The binder covers a mostly helical surface of 2-amino-4-hydroxy-6-hydroxymethyldihydropteridine diphosphokinase. Two helical stretches of the target present alanines, a phenylalanine and a histidine alongside glutamates and an arginine, and neighbouring loops complete the site. Every structure described here is a prediction, and every outcome is computed from those predictions, with no binding measured.

The target sequence is: MSNAARVYISIGSNIERERHIHAALNALAEHYGRLTVSSVYESEAVGFDGEHFLNLVVGLQTEESVSTLSRFLKALEAENGRHHDAPKFSARTLDLDILTYDDRVGVFDGVELPRSEILTNAFVLCPLAEIAPVDQHPVNGQNYTELWSQYARDQKLWVVPFSWRGEVISPRAINSSGDSSDDSSEVSAADA

The starting design, a 64-residue minibinder, is: SKELEREYLELIRQLVALFISKGGFMRFAKREGVDPEITAAVEKEFNEAIEAVQEQVEEVSRRL

At the start, the binder's first helix lays Ile12, Leu15, Val16, Phe19, Ile20 and Arg27 against the target, while its second helix makes a salt bridge from Glu51 to the target's Arg71.

Trial 1 puts glutamine in place of Gly24 in the binder's first helix, and predicted affinity is much higher. The glycine only grazes the target's Glu30, and the glutamine grazes both Glu30 and His31. Elsewhere, binder Lys30 gains a salt bridge with target Glu63, while binder Phe19 stops packing against His31. Glutamine favors a helix far more than glycine does, so the gain may owe more to a steadier helix than to its own light contacts. This variant becomes the running best.

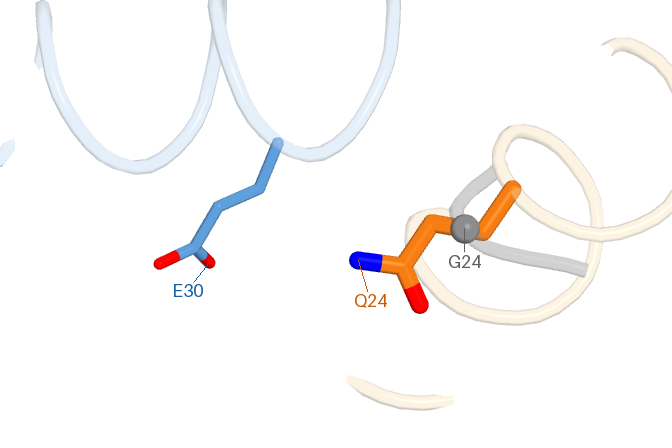
Glutamine in place of Gly24 is shown with target Glu30, with the old residue in gray, the new one in orange and the target in blue. Throughout, dashed lines are the polar contacts of just the one model drawn; some don't hold up in repeat predictions, and the text doesn't count them.

With asparagine in place of the binder's new Gln24, trial 2 has much lower predicted affinity. The glutamine brushes target Glu30 and His31, but the variant cannot be placed reliably on the target, so its contacts are unknown. Asparagine, like glycine, is a poor helix former, which could explain why both trail glutamine. Gln24 stays.

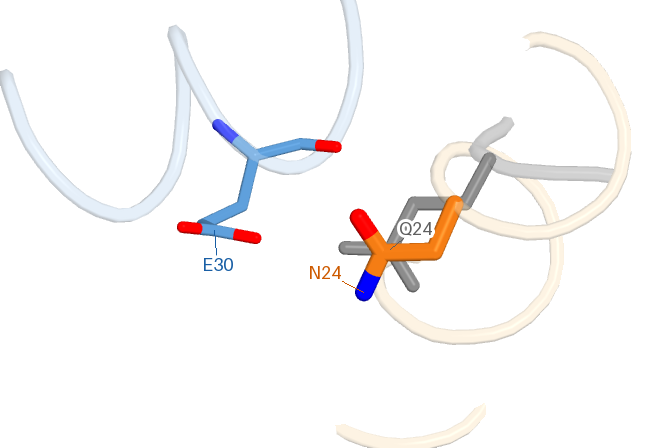
Asparagine in place of Gln24 is shown with target Glu30.

Trial 3 tries glutamate in place of Gln54 in the binder's second helix, and predicted affinity is higher. The glutamine hardly reaches the target's Arg71, whereas the negatively charged glutamate forms a salt bridge with it. Binder Glu51 loses its own bridge to that arginine, and binder Glu5 comes to rest against target His84. Position 54 may simply be the better place from which to pair with Arg71. The running best now carries Gln24 and Glu54.

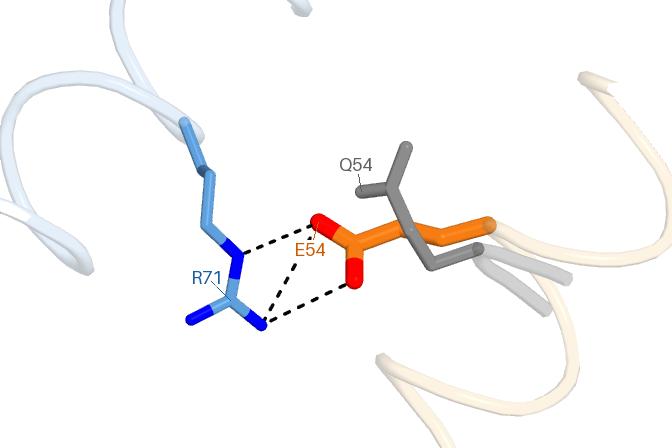
Glutamate in place of Gln54 is shown with target Arg71.

Predicted affinity is about the same in trial 4, which has valine in place of Ile12 in the binder's first helix. Both side chains lie against target Ala78 and Glu79. Valine is one carbon smaller but similarly branched and hydrophobic, which is apparently enough here. The running best keeps Ile12.

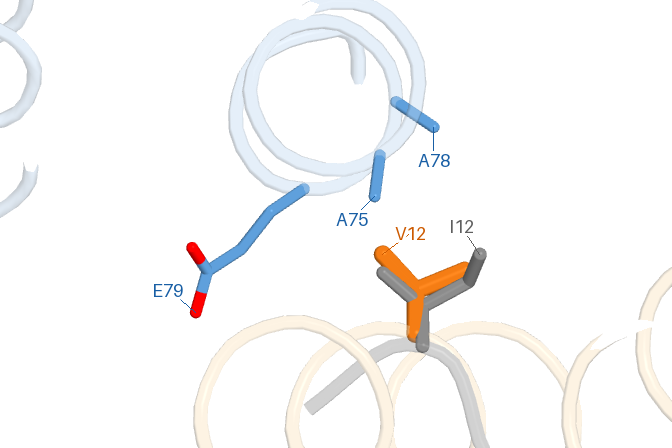
Valine in place of Ile12 is shown with target Ala75, Ala78 and Glu79.

Threonine in place of Lys22, also in the binder's first helix, makes predicted affinity much lower in trial 5. The lysine has only a glancing contact with target Thr68, and the variant yields no trustworthy bound arrangement, so contacts do not explain the drop. Threonine branches close to the backbone and may destabilize the helix. Lys22 is retained.

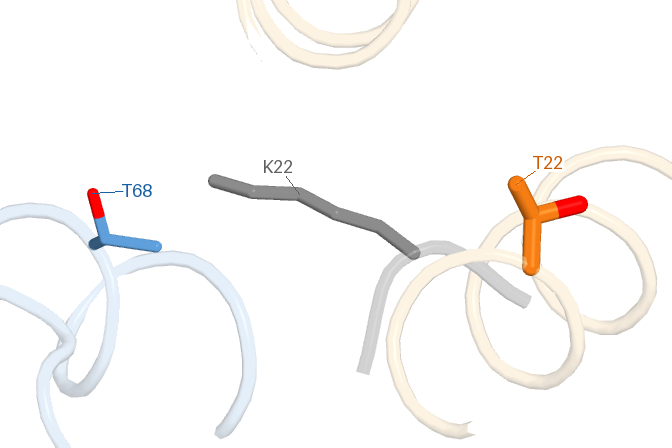
Threonine in place of Lys22 is shown with target Thr68, with the variant laid onto the earlier design's pose.

Trial 6 introduces tyrosine in place of Leu9 in the binder's first helix, leaving predicted affinity essentially unchanged. The leucine has no consistent contact with the target, and the tyrosine just skims target Ala78 and Arg82. Meanwhile, binder Glu5 and Arg13 lose their packing against target His84 and Glu79, respectively. These changes seem either to be minor or to cancel, and Leu9 stays.

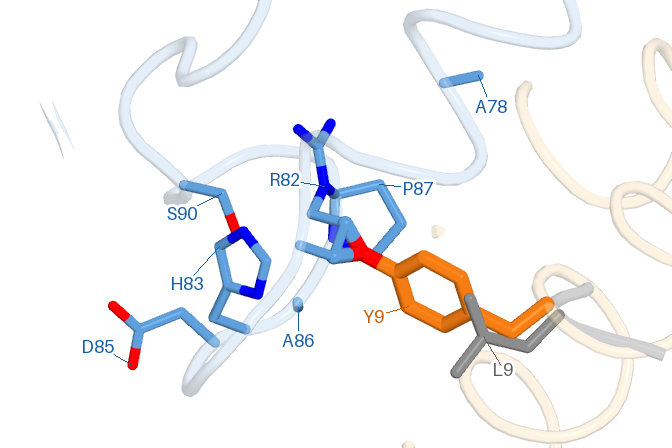
Tyrosine in place of Leu9 is shown with target Ala78, Arg82, His83, Asp85, Ala86, Pro87 and Ser90.

In trial 7, tyrosine in place of Arg27 in the binder's first helix gives much lower predicted affinity. The arginine hydrogen-bonds to the backbone of target Glu30 and His31 and leans on Tyr32. The new tyrosine holds no lasting contact, and binder Glu5 also leaves target His84. Arginine's long, flexible chain ends in several hydrogen-bond donors suited to backbone carbonyls, an arrangement a rigid phenol probably cannot copy. The mutation is set aside.

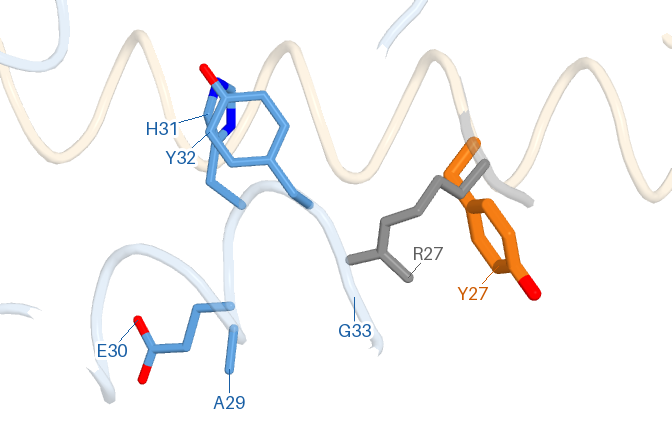
Tyrosine in place of Arg27 is shown with target Ala29, Glu30, His31, Tyr32 and Gly33.

Trial 8 has asparagine in place of Ile20 in the binder's first helix, and predicted affinity is much lower. Isoleucine nestles against target Ala27, Glu30, His31 and Phe72, while asparagine only brushes the same residues. Binder Phe19 regains its packing on His31, but binder Glu5 and Arg13 lose theirs on target His84 and Glu79. A small polar amide seems a poor fit for this partly hydrophobic patch, and Ile20 remains.

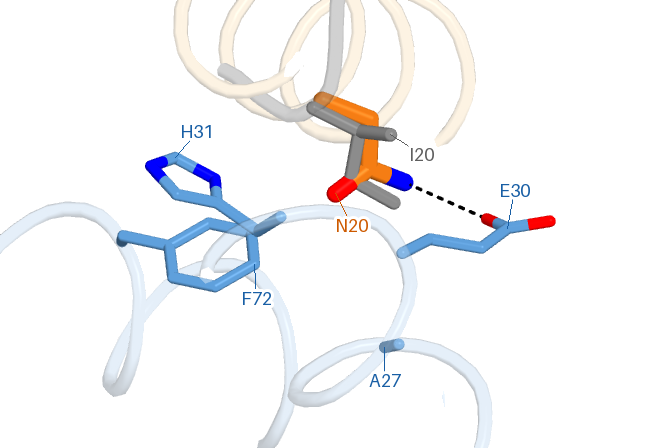
Asparagine in place of Ile20 is shown with target Ala27, Glu30, His31 and Phe72.

Glutamine in place of Glu51, in the binder's second helix, leaves predicted affinity about level in trial 9. In the running best, Glu51 touches target Arg71 only lightly, and the glutamine makes no regular contact at all. With binder Glu54 supplying the salt bridge, the charge at position 51 appears dispensable. The mutation is not carried forward.

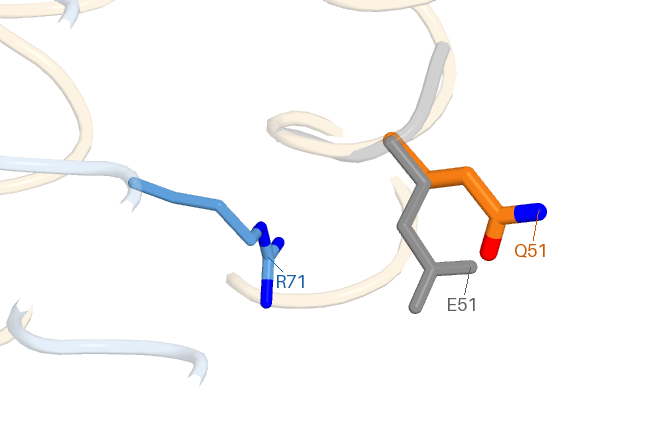
Glutamine in place of Glu51 is shown with target Arg71.

Trial 10 puts proline in place of the binder's Arg27, and predicted affinity is lower. As with tyrosine, the hydrogen bonds to the backbone of target Glu30 and His31 disappear, along with the contact on Tyr32 and that between binder Glu5 and target His84. Losing the arginine's interactions is the likely shared cost. Proline usually disrupts helices, yet it fares less badly than tyrosine, a difference the contacts leave unexplained. Arg27 stays.

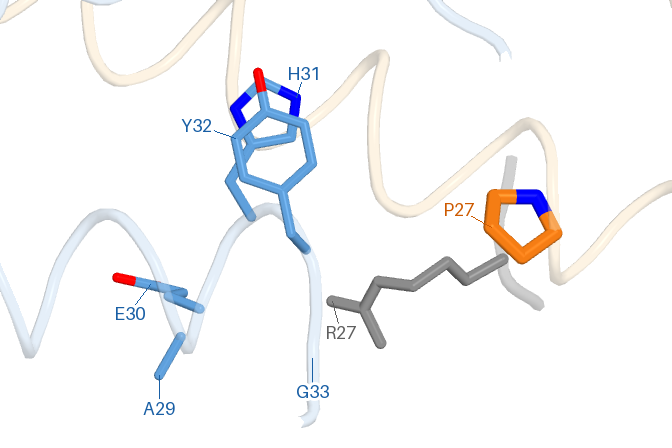
Proline in place of Arg27 is shown with target Ala29, Glu30, His31, Tyr32 and Gly33.

With valine in place of Phe19 in the binder's first helix, predicted affinity is much lower in trial 11. The phenylalanine lies against target Thr68, Arg71 and Phe72 and makes a backbone hydrogen bond to His31. No dependable complex is predicted for the variant. Valine is probably too short to cover the surface that the aromatic ring spans, and the running best keeps Phe19.

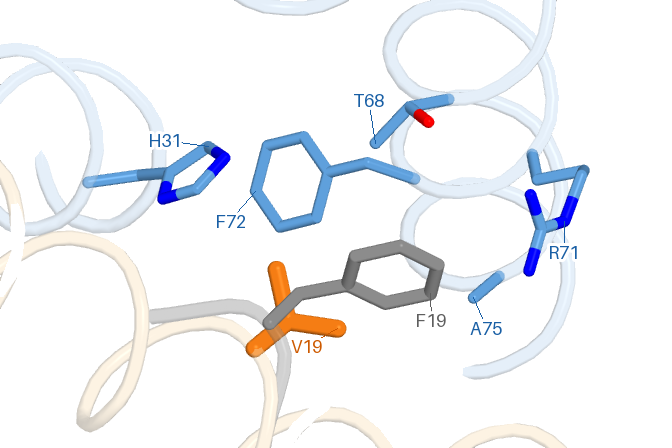
Valine in place of Phe19 is overlaid on the earlier design's pose, with target His31, Thr68, Arg71, Phe72 and Ala75.

Trial 12 tests glycine in place of Val16 in the binder's first helix, and predicted affinity is far lower. The valine sits against target Ala75 and Glu79, while the variant's position on the target is too uncertain to read. Glycine plausibly both removes hydrophobic packing and loosens the helix, though this trial cannot separate the two effects. Val16 is kept.

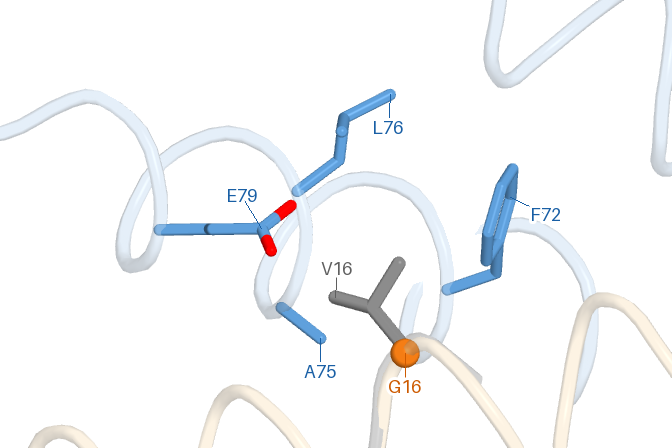
Glycine in place of Val16 is overlaid on the earlier design's pose, with target Phe72, Ala75, Leu76 and Glu79.

Lysine in place of the binder's Ile20 gives lower predicted affinity in trial 13. The lysine forms a salt bridge with target Glu30 but gives up isoleucine's packing against Ala27, Glu30, His31 and Phe72. Binder Arg27 loses its hydrogen bond to the Glu30 backbone, and binder Glu5 and Arg13 lose their packing too. The bridge may be why lysine costs less than asparagine, but neither seems to replace the hydrophobic fit. Ile20 stays.

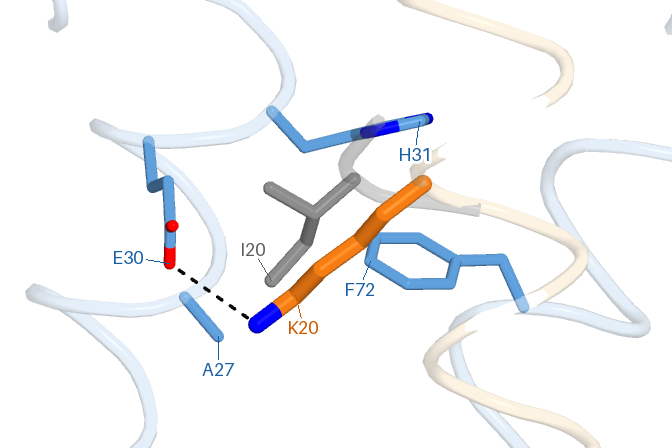
Lysine in place of Ile20 is shown with target Ala27, Glu30, His31 and Phe72.

In trial 14, phenylalanine in place of the binder's Leu9 makes no appreciable difference to predicted affinity. Unlike leucine, the ring settles against target Arg82, but binder Glu5 and Arg13 again come away from target His84 and Glu79. Taken with the tyrosine variant, this suggests that aromatic bulk here trades one peripheral contact for another. The running best retains Leu9.

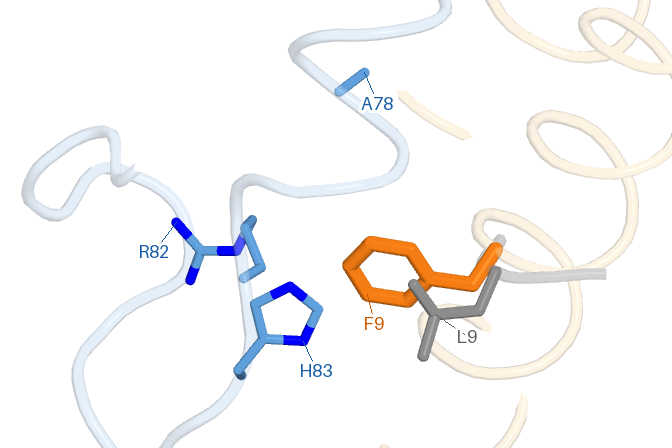
Phenylalanine in place of Leu9 is shown with target Ala78, Arg82 and His83.

Trial 15 puts glutamine in place of Glu5, near the start of the binder's first helix, and predicted affinity holds about steady. The glutamate rests against His84 in a target loop, whereas the glutamine finds no stable partner. That contact therefore seems to matter little, and its loss is unlikely to explain the drops in earlier trials. Glu5 remains.

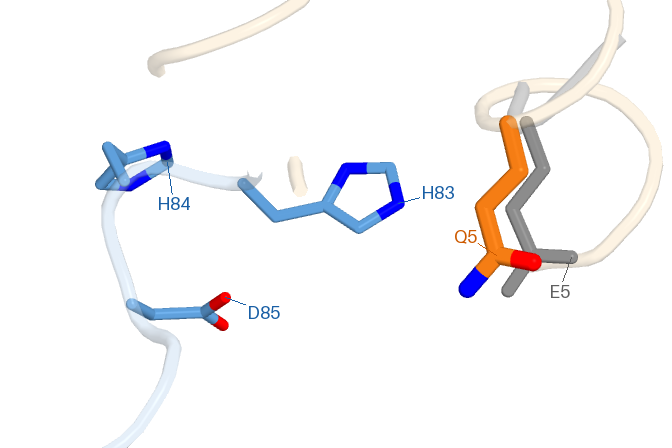
Glutamine in place of Glu5 is shown with target His83, His84 and Asp85.

The overall best is the design from trial 3, with glutamine in place of Gly24 and glutamate in place of Gln54. Its predicted affinity is much higher than that of the starting design, and its interface is modelled with confidence.

Its sequence is: SKELEREYLELIRQLVALFISKGQFMRFAKREGVDPEITAAVEKEFNEAIEAVEEQVEEVSRRL

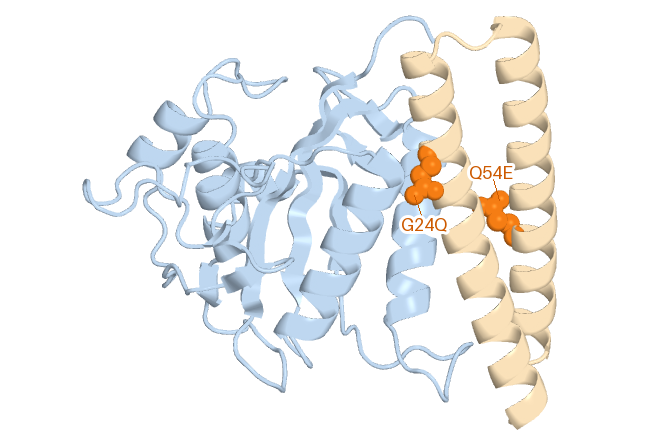
The whole final complex is shown with the target in pale blue, the binder in pale orange and the changed side chains, Gln24 and Glu54, as orange spheres.

Against this target, the predictions favor a helix with a well-fitted hydrophobic face. On the binder, that means valine at 16 against target Ala75 and Glu79, a large aromatic at 19 against Thr68, Arg71 and Phe72, and isoleucine at 20 against Ala27, Glu30, His31 and Phe72. Binder position 12 accepts either isoleucine or valine. Beside this face, the predictions favor arginine at 27 to hydrogen-bond to the backbone of target Glu30 and His31, and glutamate at 54 to pair with target Arg71. They also prefer the helix-friendly lysine at 22 and glutamine at 24, even though both touch the target only lightly.

Binder positions 5, 9 and 51 tolerate the mutations tried, with no predicted gain. The changes to avoid, by these predictions, are shrinking the side chains at 16 or 19, making 20 polar or charged, giving up the arginine at 27, and placing poor helix formers at 22 or 24.